# Questions at the HigB-2 Surface: What a Nanobody Needs There

The target is toxin HigB-2 from *Desulfovibrio* sp., the toxin half of a bacterial toxin–antitoxin pair. The binder is a nanobody, a single antibody domain that makes contact mainly through three loops, CDR1 to CDR3. Both chains are numbered sequentially from their first residue, not by an antibody scheme.

Target sequence: MRFFKLRNFERFAIKEGIPDETLKDVVAQMEAGQINANLGGLVYKQRLARPGEGKSGGYRVLLFYRQGERVFFAFGFAKASMANISQKDLTILKEQAKVLMQQPEESLGIMLKNGIIIEI

Starting binder sequence: EVQLQASGGGLVQAGGSLRLSCAASRSISSFVLMGWYRQAPGKQRELVASILVFGDAFYPDSVKGRFAISRDNAENTVYLQMNSLKPEDTAVYYCNTLVGGGREFWGQGTQVTVSS

The predicted pose of the binder on its target:
Amino acid sequence: MRFFKLRNFERFAIKEGIPDETLKDVVAQMEAGQINANLGGLVYKQRLARPGEGKSGGYRVLLFYRQGERVFFAFGFAKASMANISQKDLTILKEQAKVLMQQPEESLGIMLKNGIIIEI
Amino acid sequence: EVQLQASGGGLVQAGGSLRLSCAASRSISSFVLMGWYRQAPGKQRELVASILVFGDAFYPDSVKGRFAISRDNAENTVYLQMNSLKPEDTAVYYCNTLVGGGREFWGQGTQVTVSS
């Protein structure tokens, strides 16, 4: 199973102090069948647990996920900040997920070297 | 086969702006990643901006906040807007693309010269 962050998500994770282990725990829950929201097109919205901040509420993460294969963490936000994803934005996310999930190992290697994606 | 043509380079005073263009021979809507690199004499080629299909951009710290990459699918062109230019930005600038399947294509360079 390979785990990636998009650059926008990496900036969010650094800003909020979210460790990579927490991200891997989200995916472990999904692999065990705990899907919070399947938005279609390999796009998922999952709750992100935040140790030590029980009263602030959690985060939500948008990620591209294919079971047993790959994950790309695409967006993160506080639960109060985004009530609904627009249909236009969801369409864009589904197209992005389709393109990224189809990439062979050689393309992933180029994208990692470029820095546009980060592997955990 | 993809052909890329970079243009828009030139001589500019420090603090000035330039916009580079990278025109593609095919629709860029299918390109996974497009990027701008630069190479100064005696230095290694370095990334200055990249843009993922549908929007994520990456910039190294040396240009962050000064350079902006964008895509125009209707014109099959990727742009690099360079603002607050410094003499250290003097280089030949190249664009490239990743089209999927691990295949990269590079354009010819365009010279940018920033005078103090």

The site on the target joins helix residues R7, N8 and R11, then Q96, V99 and L100, then S107, I110, M111 and N114, with loop residues L6, Q103, G115 and I116. It is a greasy patch (L6, V99, L100, I110, M111, I116) edged by polar and positively charged groups. The structures and the effects on binding all come from a model; nothing here was measured in an assay.

Each variant is compared with the running best, which changes only when a variant is predicted to beat it.

## CDR1 and the middle of CDR2

Q: Binder residue V32, in CDR1, touches target residues Q103 and M111. Would V32I help or hurt the interaction with the target?

A: Hurt, by prediction, and the running best stays. I32 keeps Q103 but loses M111. The replacement is just as greasy, so the likely problem is fit: the slightly larger side chain seems not to suit this spot.

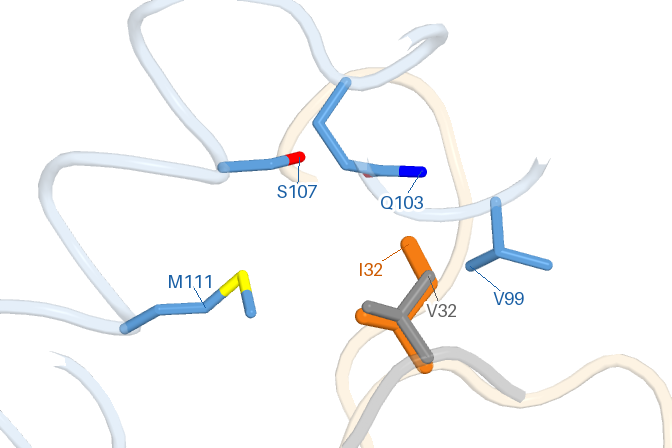
Close-up of V32I, with the old side chain in gray, the new one in orange, and target residues V99, Q103, S107 and M111 in blue. Here and below, any dashes link polar atoms that lie close in one sampled model; some don't hold up in repeat predictions, and the text doesn't count them.

Q: S50, in CDR2, hydrogen-bonds to the target's N114. Sort S50I into one of three bins: stronger binder, weaker binder, or no change.

A: Weaker binder, and by a wide margin in the model; S50 stays. The model finds no placement it trusts for this variant, so new contacts can't be read. A plausible reason is that isoleucine's side chain can't hydrogen-bond, leaving polar N114 without its partner.

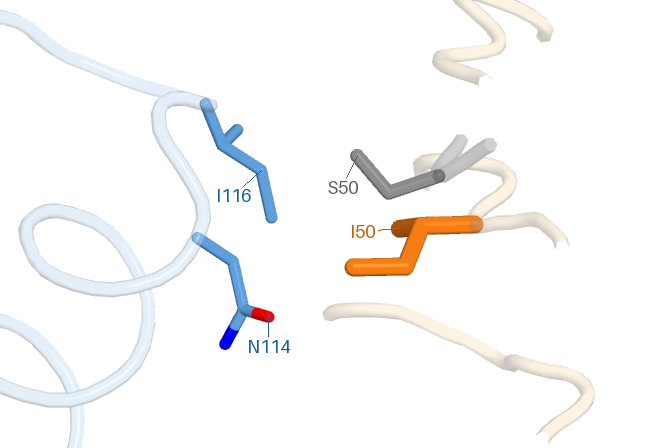
Close-up of S50I beside target residues N114 and I116.

Q: L52, in CDR2, lies against L6, L100 and I116 of the target. Gain, loss or no change from L52Y?

A: A large predicted loss, so L52 is kept. Y52 still meets L100 and I116 but gives up L6. Nearby, the binder's V32 loses Q103 and V53 loses V99, while S50 now bonds to the backbone of N114. The bulkier, more polar tyrosine probably disturbs a greasy fit that leucine fills neatly.

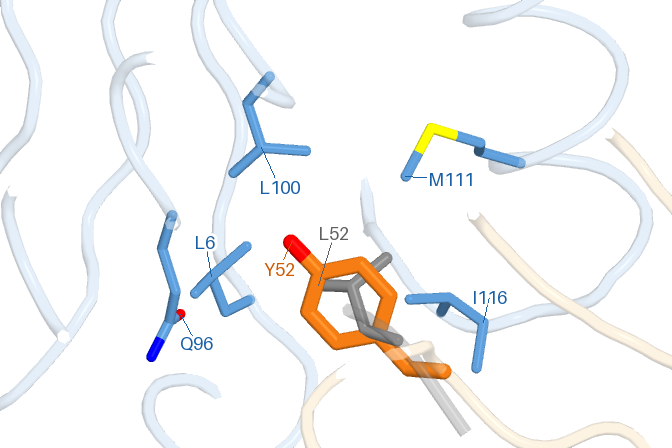
Close-up of L52Y, with target residues L6, Q96, L100, M111 and I116.

Q: Two replacements now come together: S50V, beside N114, and F58I, where the CDR2 phenylalanine covers R7, G115 and I116. Tighter or looser binding after S50V/F58I?

A: Much looser, as modelled, and neither replacement is carried forward. Again there is no trustworthy placement to inspect. Valine, like isoleucine, can't offer a side-chain hydrogen bond to N114, but F58I also removes an aromatic ring, and this variant can't divide the blame.

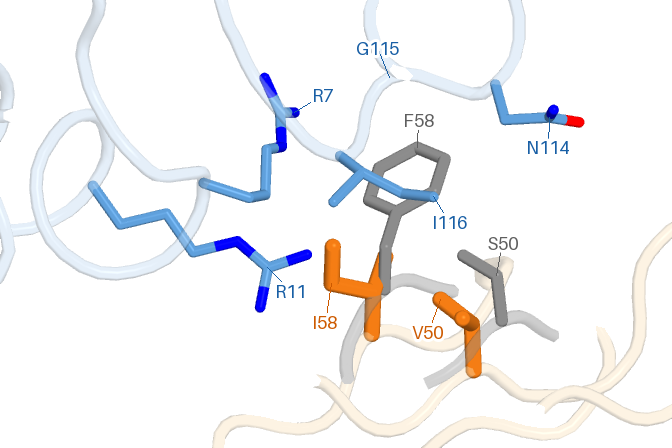
Close-up of S50V/F58I, with target residues R7, R11, N114, G115 and I116.

## The tip of CDR2 and CDR3

Q: V53 touches V99 and bonds through its own backbone to Q96. Would V53F help or hurt the interaction with the target?

A: Help, the model predicts, and F53 joins the running best. The backbone bond goes, but the ring covers E95, Q96 and V99. Nearby, F54 reaches L6, and D56 exchanges its hydrogen bond to N8 for one to the backbone of R7 plus a salt bridge with R11. The larger greasy surface of phenylalanine is a reasonable explanation.

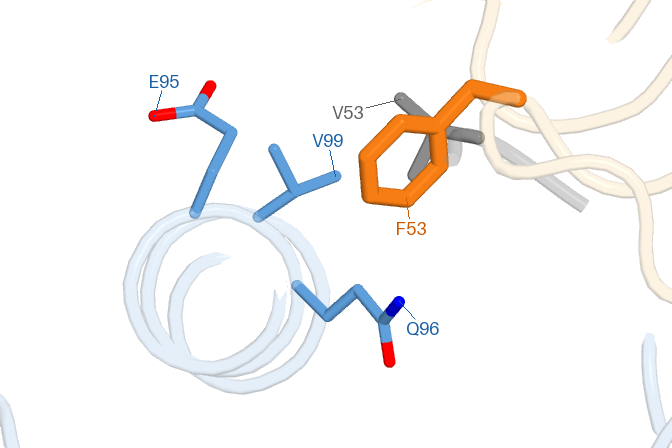
Close-up of V53F, with target residues E95, Q96 and V99.

Q: L98, in CDR3, sits among S107, I110 and M111. Sort L98I into one of three bins: stronger binder, weaker binder, or no change.

A: Weaker binder, by prediction; L98 remains. I98 holds on to I110 alone. The binder's G102 also loses its backbone bond to S107, and E104 its contact with I110. Leucine and isoleucine are equally greasy and the same size, so the difference probably lies in their shape.

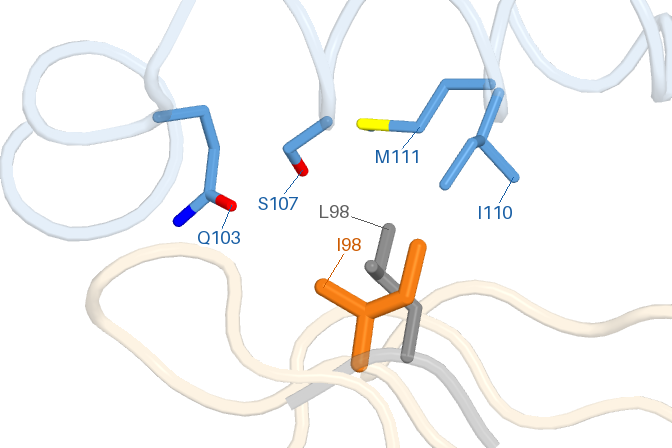
Close-up of L98I, with target residues Q103, S107, I110 and M111.

Q: Two CDR2 replacements come next: F53V restores the starting valine, and D56E lengthens the acid that bonds to the backbones of R7 and N8 and pairs with R11. Gain, loss or no change from F53V/D56E?

A: Loss, in the model's estimate, so F53 and D56 both stay. V53 touches only V99, and E56 only N8, without the hydrogen bonds or the salt bridge. Glutamate has the same charge as aspartate, so its extra length may misplace that charge, but the shares of the two replacements remain unknown.

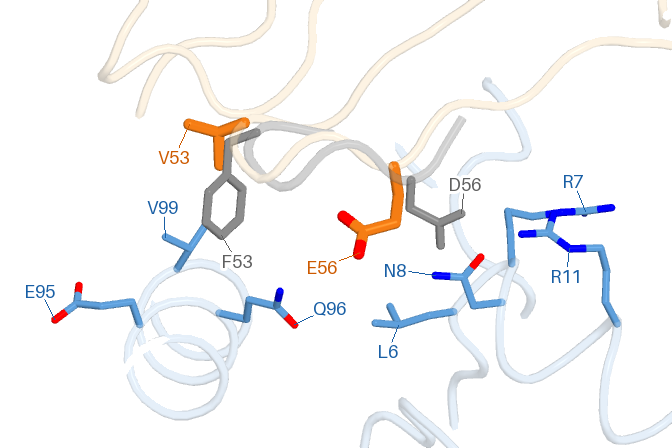
Close-up of F53V/D56E, with target residues L6, R7, N8, R11, E95, Q96 and V99.

Q: A57, in CDR2, lightly grazes R7, R11 and I116, while E104, in CDR3, rests on I110. Tighter or looser binding after A57Q/E104P?

A: Far looser, according to the prediction, and the running best is unchanged. The direct contacts hardly move: Q57 still grazes R7 and I116, and P104 still meets I110. The losses are nearby, in D56's salt bridge with R11 and G102's backbone bond to S107. Proline's rigidity may disturb CDR3, though the pair can't be separated.

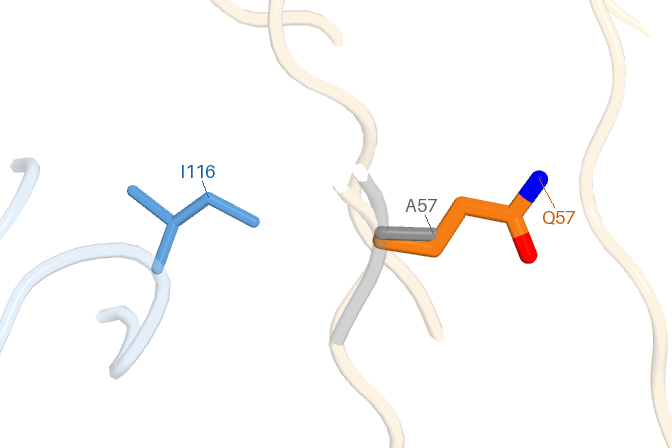
Close-up of A57Q, from the variant A57Q/E104P, with target residue I116.

Q: D56 now faces a harsher test, losing its side chain altogether. Would D56G help or hurt the interaction with the target?

A: Hurt, and severely, by prediction; D56 stays. G56 only brushes N8 and I116. The bonds to the backbones of R7 and N8 vanish, as does the salt bridge with R11, and S50 loses its bond to N114. New contacts from S29, L52 and F53 don't make up for this. The likeliest reason is the missing negative charge beside two arginines.

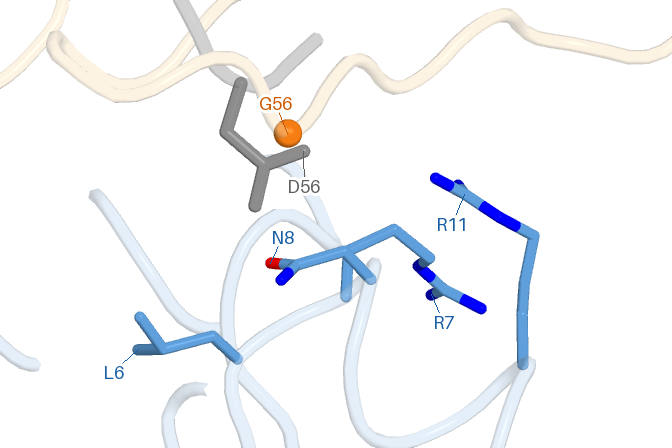
Close-up of D56G, with target residues L6, R7, N8 and R11.

## The center of CDR2 and CDR3, revisited

Q: S50T keeps a hydroxyl group beside N114, and G101T adds a side chain in CDR3 near P104 and S107. Sort S50T/G101T into one of three bins: stronger binder, weaker binder, or no change.

A: Weaker binder, by a large predicted margin, so S50 and G101 stay. T50 leans on N114 and I116 but no longer shows the hydrogen bond. L33 loses N114, and F58 loses I116. Even threonine's small extra bulk may be unwelcome at position 50, though G101T could share the blame.

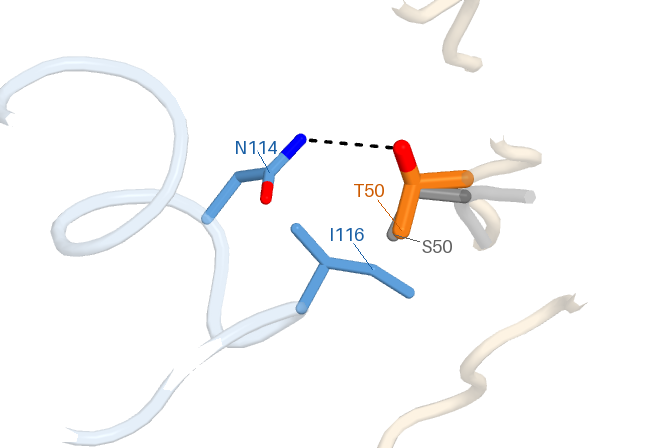
Close-up of S50T, from the variant S50T/G101T, with target residues N114 and I116.

Q: L52 touches I116 in the running best. Gain, loss or no change from L52F?

A: Loss, and a large one in the model; L52 stays. Yet F52 touches more of the target: L6, L100, M111 and I116. The cost appears around it, as V32 loses Q103, D56 its bond to the backbone of R7, and F58 its contact with I116. The bulky ring probably crowds its neighbors out of place.

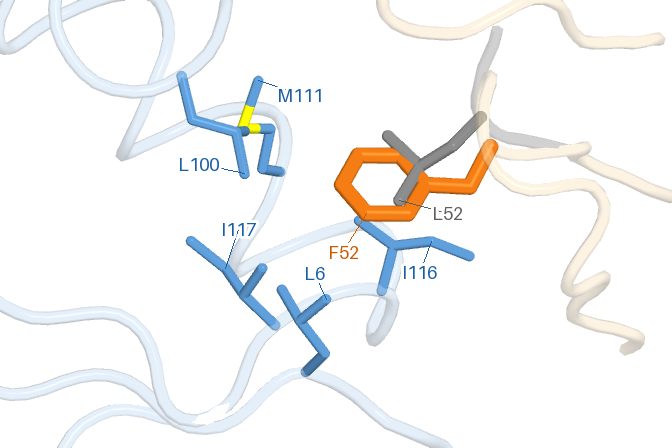
Close-up of L52F, with target residues L6, L100, M111, I116 and I117.

Q: F53L trims the ring over E95, Q96 and V99, while L98Q puts a polar group in CDR3's greasy contact. Tighter or looser binding after F53L/L98Q?

A: Neither, really, by prediction, and the running best stays. The modelled binder sits differently on the target: L53 only grazes I92, and Q98 hydrogen-bonds to Q103. With the placement changed, this result says little about either position in the original arrangement.

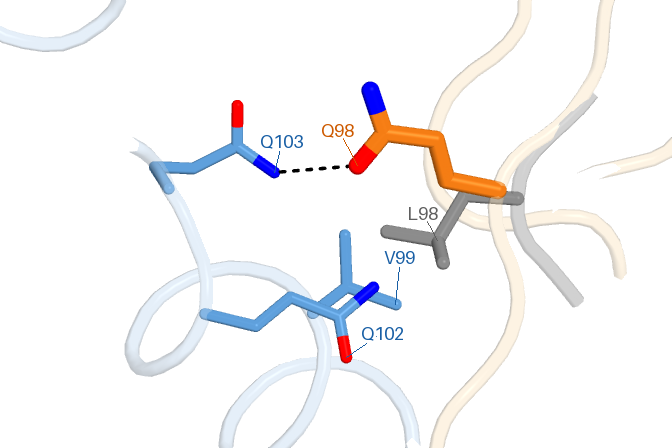
Close-up of L98Q, from the variant F53L/L98Q, with the old binder laid onto the new pose and target residues V99, Q102 and Q103.

Q: What about a long, charged side chain facing N114? Would S50R help or hurt the interaction with the target?

A: Hurt, badly, in the model's view; S50 is retained. No reliable placement emerges, so there are no new contacts to interpret. Arginine can hydrogen-bond, so its size and charge are the likelier trouble in a spot held by a small serine.

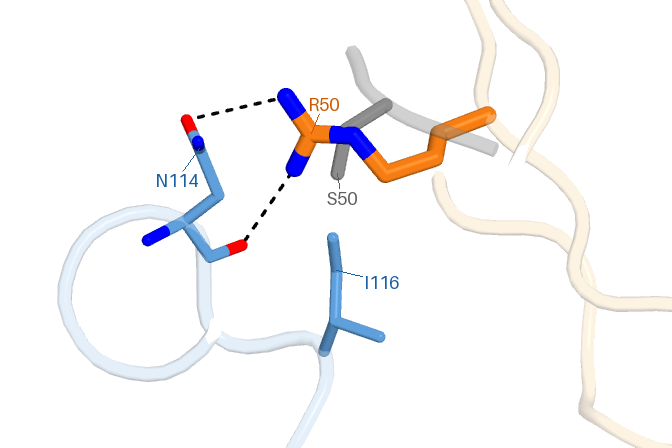
Close-up of S50R, with target residues N114 and I116.

## The far end of CDR2

Q: A57T adds a small polar side chain near R7, R11 and I116, and F58Y adds a hydroxyl to the ring over R7, N114, G115 and I116. Sort A57T/F58Y into one of three bins: stronger binder, weaker binder, or no change.

A: Stronger binder, by prediction, and both replacements join the running best. Positions 57 and 58 touch the same target residues as before; the one listed gain is F54 reaching L100. The contacts therefore don't explain the improvement, or show which replacement matters more.

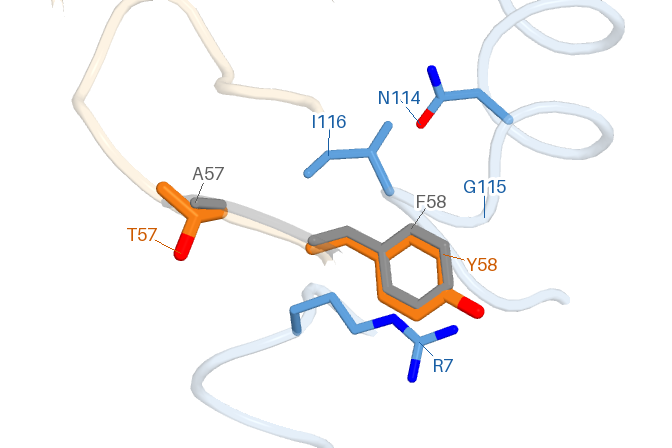
Close-up of A57T/F58Y, with target residues R7, N114, G115 and I116.

Q: The new Y58 is now swapped for a positive charge. Gain, loss or no change from Y58R?

A: A large predicted loss, so Y58 stays. R58 keeps G115 but loses its contacts with N114 and I116, and its charge lies close to R7. Two positive charges repel, which probably explains much of the damage.

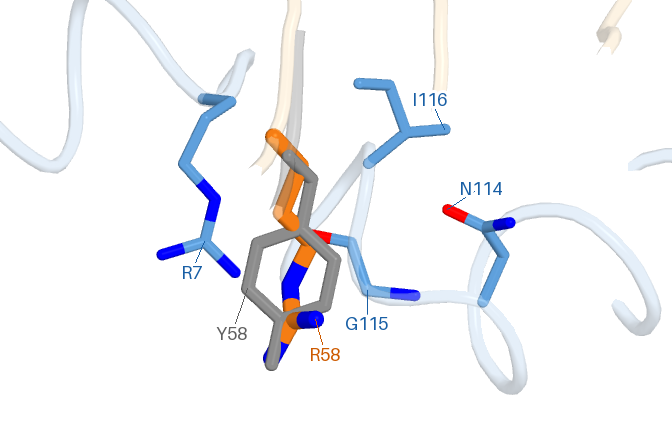
Close-up of Y58R, with target residues R7, N114, G115 and I116.

Q: F54 touches L6, Q96 and L100. Tighter or looser binding after F54T?

A: Tighter, the model predicts, and T54 enters the running best. This happens although T54 touches only Q96. D56 picks up L6 and a hydrogen bond to N8 but loses its salt bridge with R11. The contact list doesn't clearly account for the gain; a small polar residue may simply suit the spot beside polar Q96.

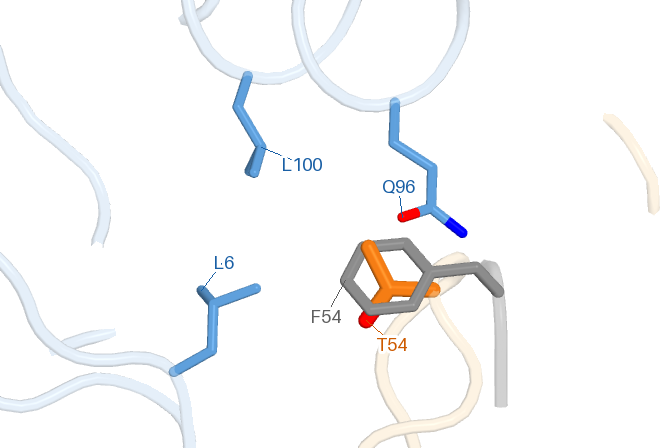
Close-up of F54T, with target residues L6, Q96 and L100.

Q: Position 50 returns once more, with a greasy side chain facing N114. Would S50L help or hurt the interaction with the target?

A: Hurt, by a wide predicted margin, and S50 stays. L50 does lie against N114 and I116, but the hydrogen bond is gone. L33 loses M111 and N114, and L47 loses N114. Leucine probably costs a polar partner and crowds its neighbors.

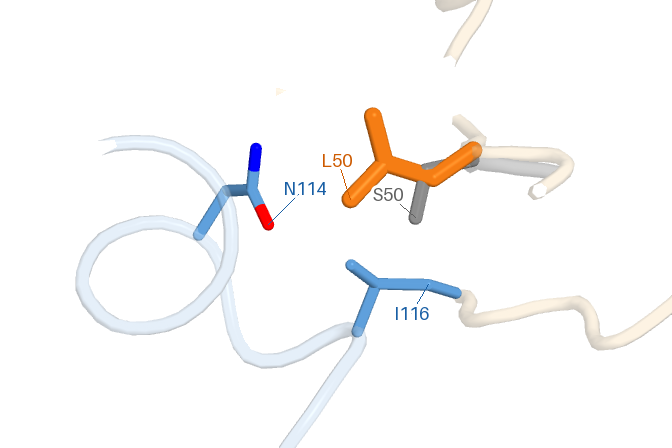
Close-up of S50L, with target residues N114 and I116.

## The whole interface

The overall best is the running best after F54T. It differs from the start by V53F, F54T, A57T and F58Y, and is predicted to bind far better.

Final binder sequence: EVQLQASGGGLVQAGGSLRLSCAASRSISSFVLMGWYRQAPGKQRELVASILFTGDTYYPDSVKGRFAISRDNAENTVYLQMNSLKPEDTAVYYCNTLVGGGREFWGQGTQVTVSS

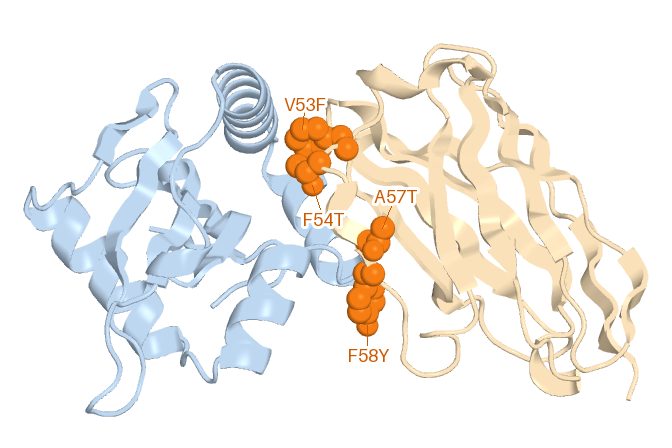
The whole final complex, with the target in pale blue, the binder in pale orange, and the side chains that differ from the start as orange spheres.

What does this target want from a binder? The predictions favor a small serine at position 50, bonded to N114. Isoleucine, leucine and arginine all fail there alone, and valine and threonine fail in pairs. They favor leucine at 52, since both aromatic replacements cost a great deal, and valine over isoleucine at 32.

At 56, the predictions favor aspartate near R7, N8 and R11. Removing its side chain is very costly; glutamate looks worse too, but was tried only alongside F53V. At 58, they favor an aromatic ring over I116 and warn against a positive charge near R7. Tyrosine's edge over phenylalanine is uncertain because it arrived with A57T.

Phenylalanine beats valine at 53, and threonine beats phenylalanine at 54, so a bigger greasy side chain isn't always better. At 98, leucine is favored over isoleucine near I110 and M111; glutamine was tried only in a pair that shifted the binder.

The broad advice is to match greasy with greasy, give N114 and the arginines polar or acidic partners, and avoid bulk in the tight center of CDR2. More contacts alone don't guarantee a better prediction, as L52F shows.